# Side-chain replacements in a minibinder against a bacterial thioesterase

The target is a bacterial thioesterase, or possibly one domain of it. Its site combines a largely hydrophobic patch of strand residues with neighbouring helix and loop positions. All structures and outcomes described here are computational predictions, and none comes from an experiment.

Target sequence: MQRIKIDLPQKFLFSTEISVRVYDVNFAGHLSNDSILSMVHEARILFLKNWGYSEVDTEGAGIIMFDAAIQYKSQGYHGDVLVFDVTVDNFIKTGCDFFFKITNKSNGKEIARAKTGIAFFDYEVNKLISVPEKFKSLIESLKK

Starting binder, 89 residues: MIVEVIFPASDEREMISLVRYLAAKLAGLPDPKLAFGYGGVIVALDLKDGVLTVTLVFEDGSSRKKSARYRDKDDLARKIARLVDELRS

Co-folded model of the target and the binder:
Amino acid sequence: MQRIKIDLPQKFLFSTEISVRVYDVNFAGHLSNDSILSMVHEARILFLKNWGYSEVDTEGAGIIMFDAAIQYKSQGYHGDVLVFDVTVDNFIKTGCDFFFKITNKSNGKEIARAKTGIAFFDYEVNKLISVPEKFKSLIESLKK
Amino acid sequence: MIVEVIFPASDEREMISLVRYLAAKLAGLPDPKLAFGYGGVIVALDLKDGVLTVTLVFEDGSSRKKSARYRDKDDLARKIARLVDELRS
């Protein structure tokens, strides 16, 4: 049986910190899988916000997450500060992938990796649209 | 009107749970629109004048849609799940 494997791009474009709160742990005291997904979503919002974007307005386009994958590496606990390193890759006509590397700040241990597939979408007519030129140019410029 | 960016549903159970949540949130809003990922496609929902329209948008940009009337939030949730299933087959 093959397990999920995520190969991370070499360069990350953005980093943010999110603390593990008491609501984020299960009865065993471990950071829950659902909480990791929620934190991944928050990290993407913070990435977009850093450039004046939102998930409903990235150069006038909406963003939809159409798939997600997480590779779990180690446990997180209440009080941990997690570093989310974010990058964007795998552009196609109407979308791209966001990649996340999640590490414990205090010891550098990798907690998880995530990949979310996103599509650019026009909510007015319910159609996929091309990746906005300025968004793609921004990502390319950040990778130089 | 977009309520929030929604995690994709990976299977029918998750999709039904999501739809029930959304139906409750949408029930009082005028002409709401939203979309979410499910099984490799985008599911777009439009509510207007008691009519639900479900549009499946595929990765190649093609789409299929179907409409139905609904009476209340429970009927809305059932209709969304049913139309999604019909459009996928």

The binder initially uses two surfaces. In its N-terminal loop, I2, V5, F7 and P8 lie across a region that includes target V56, H41 and M65. From its strands, A35, I42, A44, D46 and V57 meet target I64, F121, Y123, N126 and L128. Each mutant is compared with its parent, the best design at that point.

## A44R

Binder A44, in the second strand, rests against target N126. Replacing it with arginine is predicted to destabilize the complex severely, and the parent is kept. The mutant has no reliable modelled pose, possibly because a long, charged side chain cannot fit where a methyl group sat.

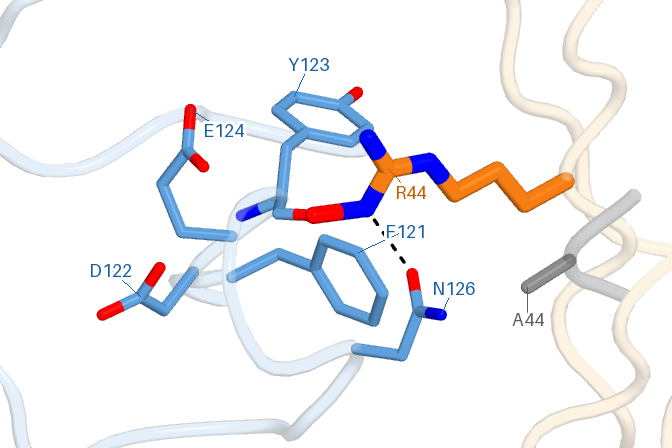
A44R with target F121, D122, Y123, E124 and N126, showing the old side chain in gray, the new one in orange and target residues in blue. Only one of the repeated predictions is pictured each time, with dashes for its possible hydrogen bonds; only those that persist from model to model count as bonds in the text.

## V57F

Phenylalanine replaces binder V57, a third-strand residue that contacts target F121 and L128. The mutant is less likely to bind, by the model, and is set aside. It cannot be placed with confidence, which suggests that the ring is too large despite its suitable hydrophobic character.

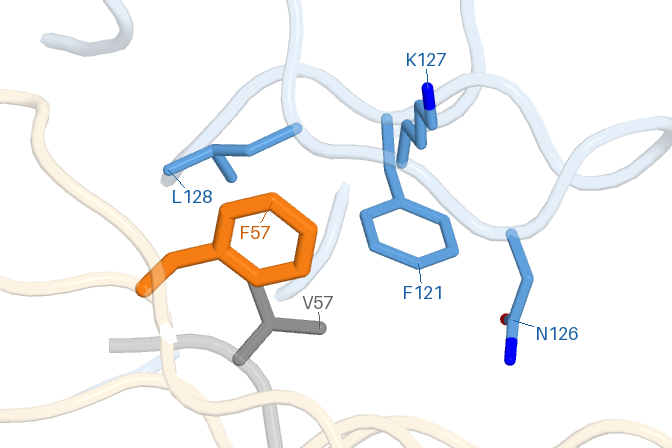
V57F with target F121, N126, K127 and L128.

## I2W

Near the binder's N-terminus, I2 touches target V56 and Y123. Tryptophan here leaves the score essentially level, so the parent stands. W2 finds no lasting partner, while binder M1 reaches target Y123 and binder I42 gains target F66. These contacts may offset the loss.

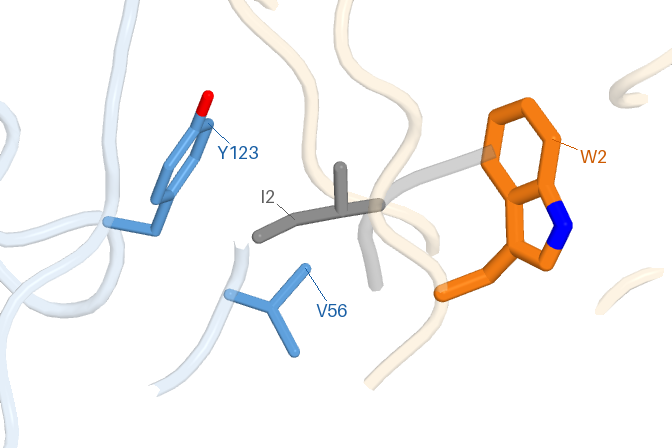
I2W beside target V56 and Y123.

## I2F

The same isoleucine, lying against target V56 and Y123, becomes phenylalanine. Predicted stability is about the same, and I2 is retained. This smaller ring also makes no consistent contact, while binder M1 meets target E124. The isoleucine contacts therefore appear dispensable.

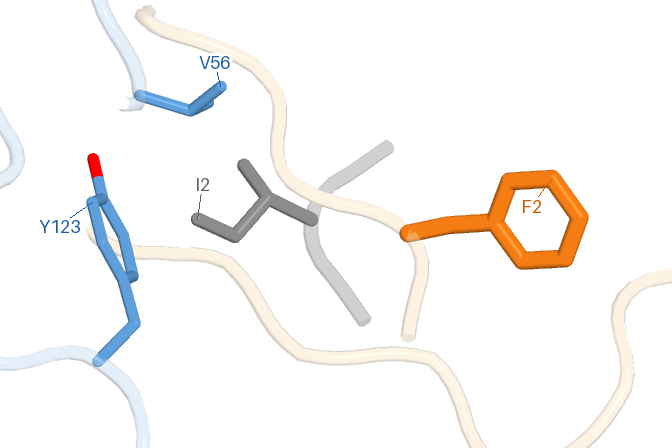
I2F beside target V56 and Y123.

## P8H

Histidine replaces binder P8, a loop residue lying on target M65, F66 and D67. The mutant is neither superior nor inferior by the score and is not adopted.

H8 contacts target M65, D67 and A68. The backbone of binder I6 gains a hydrogen bond to target H41, and binder E4 touches target V56 but approaches the like charge of target E55. Meanwhile, binder V5 loses target E55, and binder F7 loses target L37 and M65. Gains and losses along the loop seem to cancel.

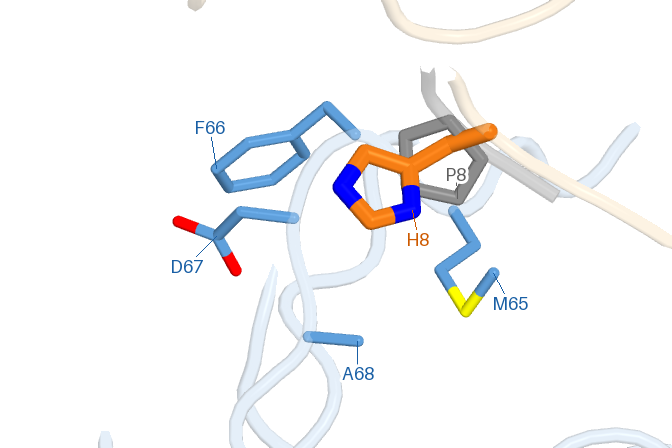
P8H with target M65, F66, D67 and A68.

## L34R

Binder L34, in the first strand, only grazes target Y123. With arginine there, the model finds binding about equally likely, and the parent remains. R34 is just as marginal a neighbour of the tyrosine, so its charge probably stays outside the packed interface.

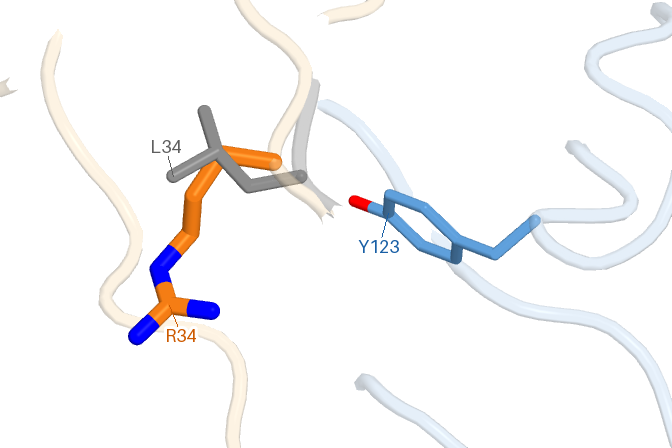
L34R near target Y123.

## I42K

Lysine replaces binder I42, which extends from the second strand to target I64, F121 and L128. This mutant is far inferior by the score and is dropped. No dependable pose emerges. The likely cause is the cost of burying a charge among nonpolar side chains that cannot compensate for it.

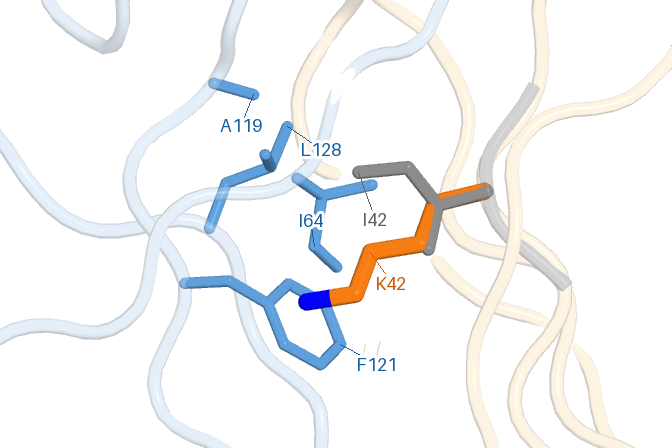
I42K laid onto the parent's pose, with target I64, A119, F121 and L128.

## A44T

Binder A44, next to target N126, becomes threonine. The replacement has little predicted effect on stability and is not carried forward. T44 touches target F121 and N126 and hydrogen-bonds to the latter. Binder K33 also hydrogen-bonds to target N126, and binder M1 and K33 both meet target Y123. A small branched residue apparently fits, although the added contacts bring no evident advantage.

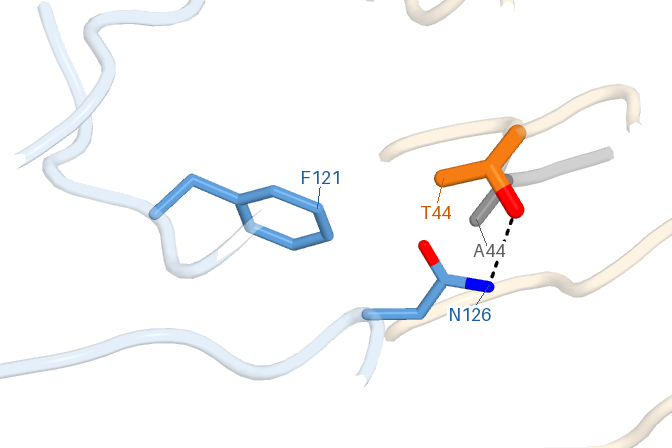
A44T with target F121 and N126.

## P8M and A44Y

Methionine replaces binder P8, which contacts target M65, F66 and D67, while tyrosine replaces binder A44 beside target N126. By the model, the double mutant is much less likely to bind, and neither change is kept. Its placement is uncertain. Crowding by tyrosine would agree with the A44R result, but the two replacements are not tested separately.

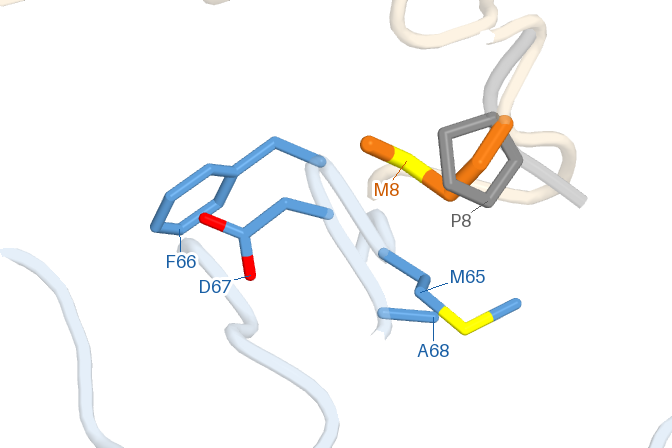
P8M laid onto the parent's pose, with target M65, F66, D67 and A68.

## A44V

Valine takes the place of binder A44, the neighbour of target N126. The score is comparable to the parent's, and alanine stays. V44 contacts target F121 and N126, and binder K33 gains a hydrogen bond to that asparagine. Taken with threonine, this suggests that the position accepts small side chains whether polar or not.

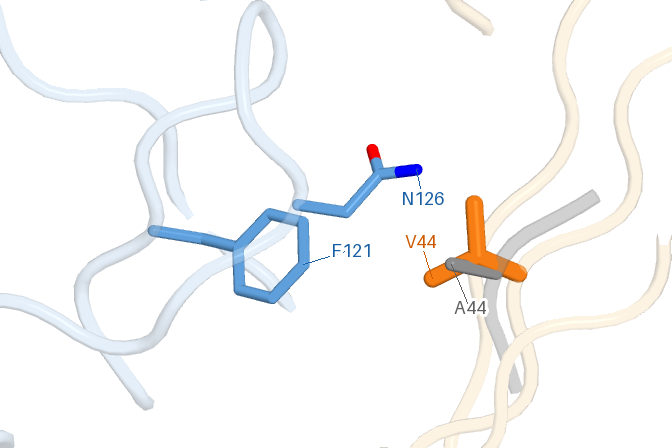
A44V with target F121 and N126.

## P8D and K33E

Acidic residues replace binder P8, on target M65, F66 and D67, and first-strand K33, which lightly brushes target Y123 and E124. The pair is predicted to destabilize the complex greatly and is discarded. The model settles on no convincing arrangement. Repulsion from target D67 and E124 is plausible, though neither replacement can be blamed individually.

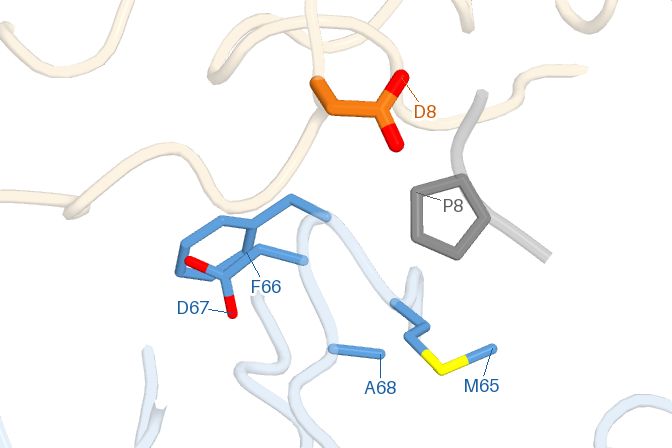
P8D laid onto the parent's pose, with target M65, F66, D67 and A68.

## I2R

Arginine replaces binder I2, in contact with target V56 and Y123. The modelled likelihood of binding hardly moves, leaving the parent in place. R2 holds no persistent contact, and binder M1 touches target E124. Tolerance of both rings and a charge suggests an adaptable chain end.

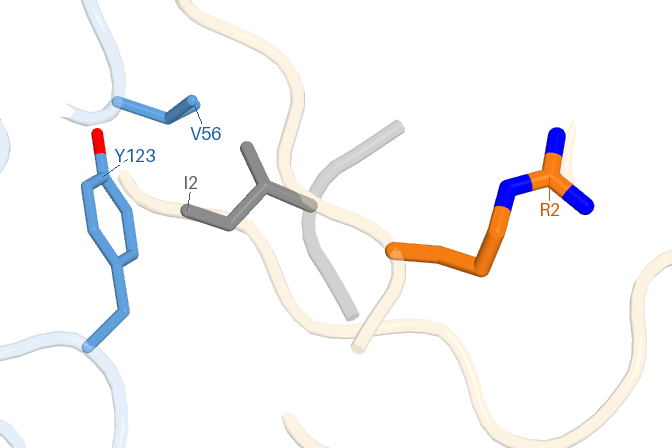
I2R beside target V56 and Y123.

## E4P

Binder E4, a loop residue with no regular target partner, becomes proline. The replacement is predicted to stabilize the complex substantially, and this mutant becomes the parent.

P4 only skims target E55. Binder I6 gains contact with target H41, while binder V5 loses target E55. These modest shifts do not explain so large an effect. Proline may restrict the loop to a shape suited to the site, and removing the glutamate may also relieve repulsion from target E55.

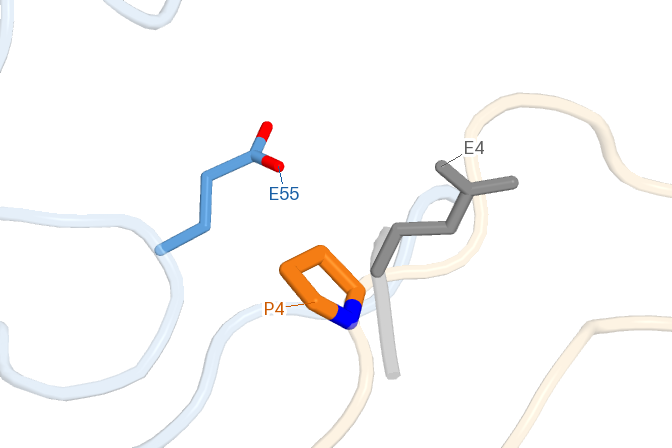
E4P near target E55.

## F36S and V41A

Serine replaces binder F36 in the first strand, and alanine replaces binder V41 in the second. The old residues make only glancing contact with target I64 and F66, respectively. The mutant is inferior by the score, so the E4P parent is retained.

S36 remains marginally in touch with target I64, A41 has no stable contact, and binder P8 loses target D67. Trimming these hydrophobic side chains may weaken the binder's own packing, though their separate effects are unknown.

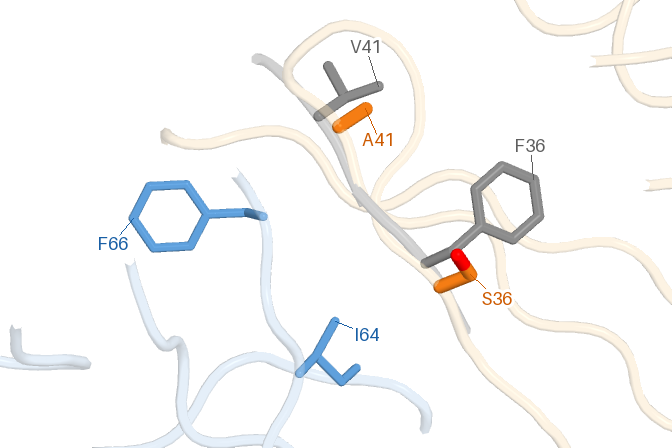
F36S and V41A with target I64 and F66.

## I16L

Binder I16 lies in the first helix and has no sustained contact with the target. Leucine makes no appreciable difference to predicted stability and is not adopted. It likewise stays clear of the target, consistent with a conservative exchange outside the interface.

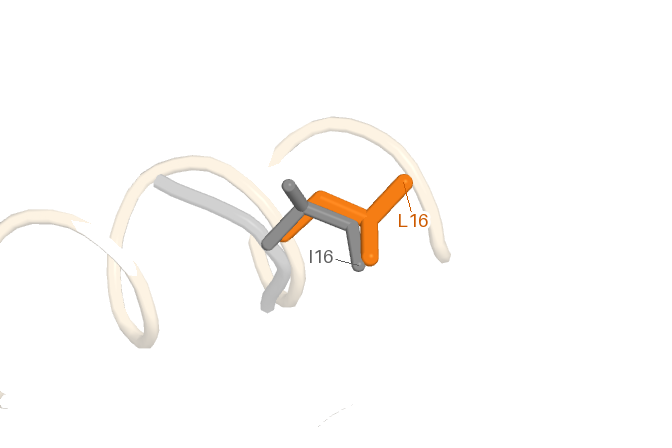
I16L, with no target residue near enough to be drawn.

## I6P

Proline replaces binder I6, a loop residue that touches target H41 in the parent. The mutant is more likely to bind, by the model, and I6P is carried forward alongside E4P.

P6 keeps the histidine contact. Binder P8 gains target A68, binder A44 gains target F121, and binder G37 forms a backbone-to-backbone hydrogen bond with target M65. A stiffer loop may help both binder surfaces settle against the site.

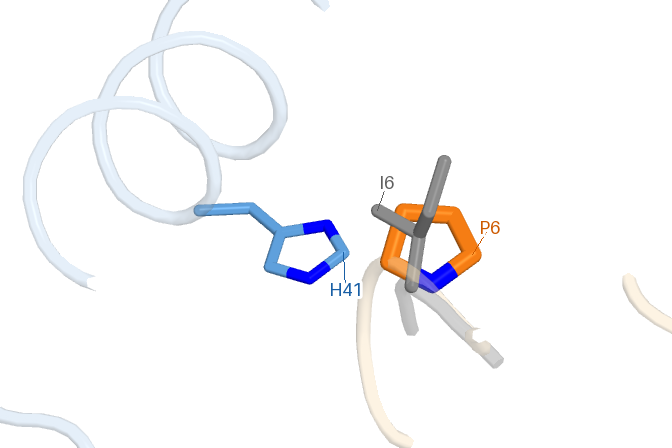
I6P against target H41.

## V57I

Binder V57, on target F121 and L128, is lengthened to isoleucine. Mutant and parent are roughly tied by the score, and valine is kept. I57 contacts target F121 and N126 but no longer L128. Binder A44 loses target F121, and binder T55 loses target N126. An extra carbon seems to be accommodated by redistributing contacts, whereas the earlier phenylalanine probably exceeds the available room.

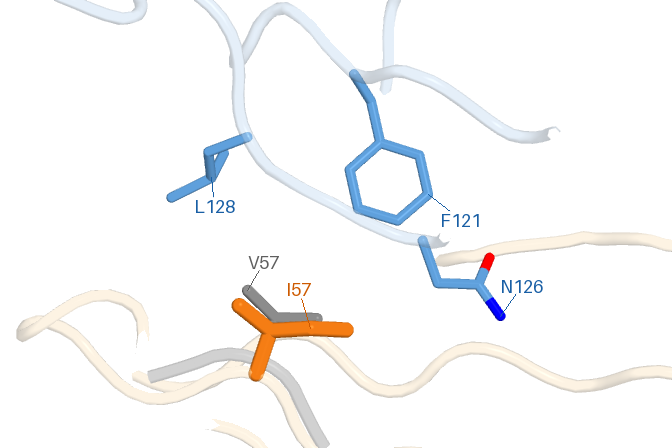
V57I with target F121, N126 and L128.

## I42W

Tryptophan replaces binder I42, which now contacts target I64, F66, F121 and L128. A large destabilization of the complex is predicted, and the parent stands. W42 still reaches target I64, F66 and L128, but both it and binder V57 lose target F121. Together with I42K, this suggests that the patch selects for shape as well as hydrophobicity.

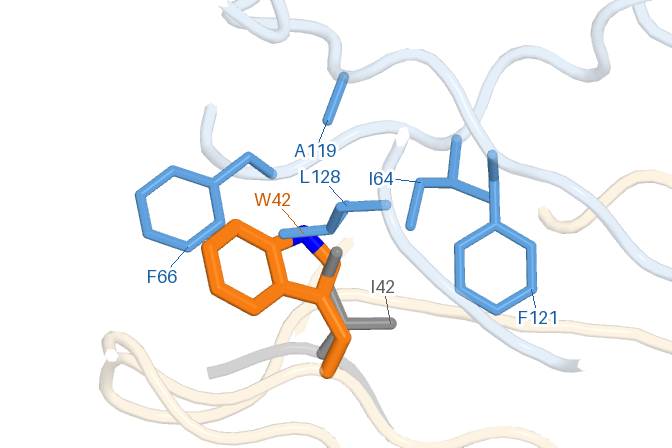
I42W with target I64, F66, A119, F121 and L128.

## L34A and L56V

Alanine replaces binder L34, at the fringe of target Y123, and valine replaces binder L56, a third-strand residue without a consistent target contact. The double mutant is superior by the score, and both replacements are kept.

Binder A34 still only grazes the tyrosine, and binder V56 has no steady partner on the target, so the contacts leave the gain unexplained. Altered packing within the binder is possible, but neither replacement can be credited alone.

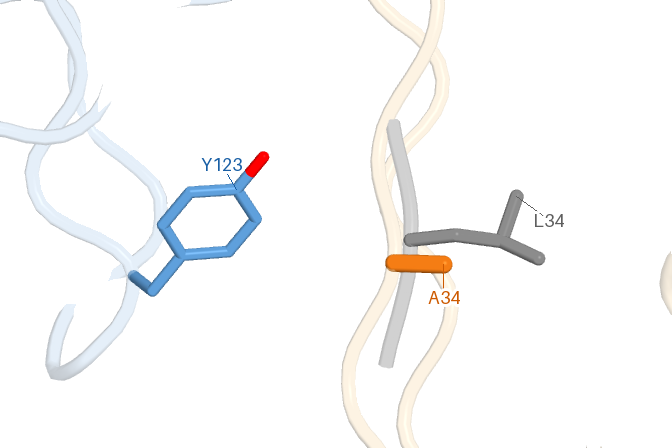
L34A near target Y123.

## The design with E4P, I6P, L34A and L56V

The best design in the series carries these four replacements. It is far superior to the starting binder by the score, and its interface is predicted with confidence.

Final binder sequence: MIVPVPFPASDEREMISLVRYLAAKLAGLPDPKAAFGYGGVIVALDLKDGVLTVTVVFEDGSSRKKSARYRDKDDLARKIARLVDELRS

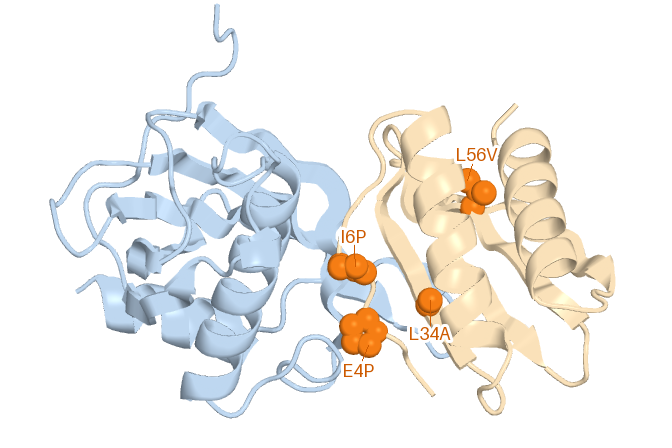
The whole final complex, with the target in pale blue, the binder in pale orange and side chains that differ from the start as orange spheres.

## What the target asks of a binder

The predictions favor medium-sized aliphatic side chains over the hydrophobic patch. In the final design, binder I42 contacts target I64, F66, F121 and L128, with binder V57 also on L128. Binder position 44, against target F121 and N126, suits a small residue such as alanine, threonine or valine. Around these, binder A35 meets target I64, F121 and Y123, and binder K33 touches Y123. Target N126 receives a contact from binder T55 and a hydrogen bond from binder D46.

In the loop, binder F7 lies on target L37 and S38, and binder P8 spans target M65 to A68. The model prefers proline at binder positions 4 and 6, probably for its rigidity, and also favors the pairing of A34 with V56 in the binder's strands. Binder position 2 tolerates varied chemistry.

The predictions disfavor lysine or tryptophan at binder position 42, phenylalanine at 57 and arginine at 44. They also argue against making binder positions 8 and 33 both acidic, pairing P8M with A44Y, or trimming F36 and V41 together. Overall, they point to compact nonpolar side chains on the contacting strands beside a proline-rich loop.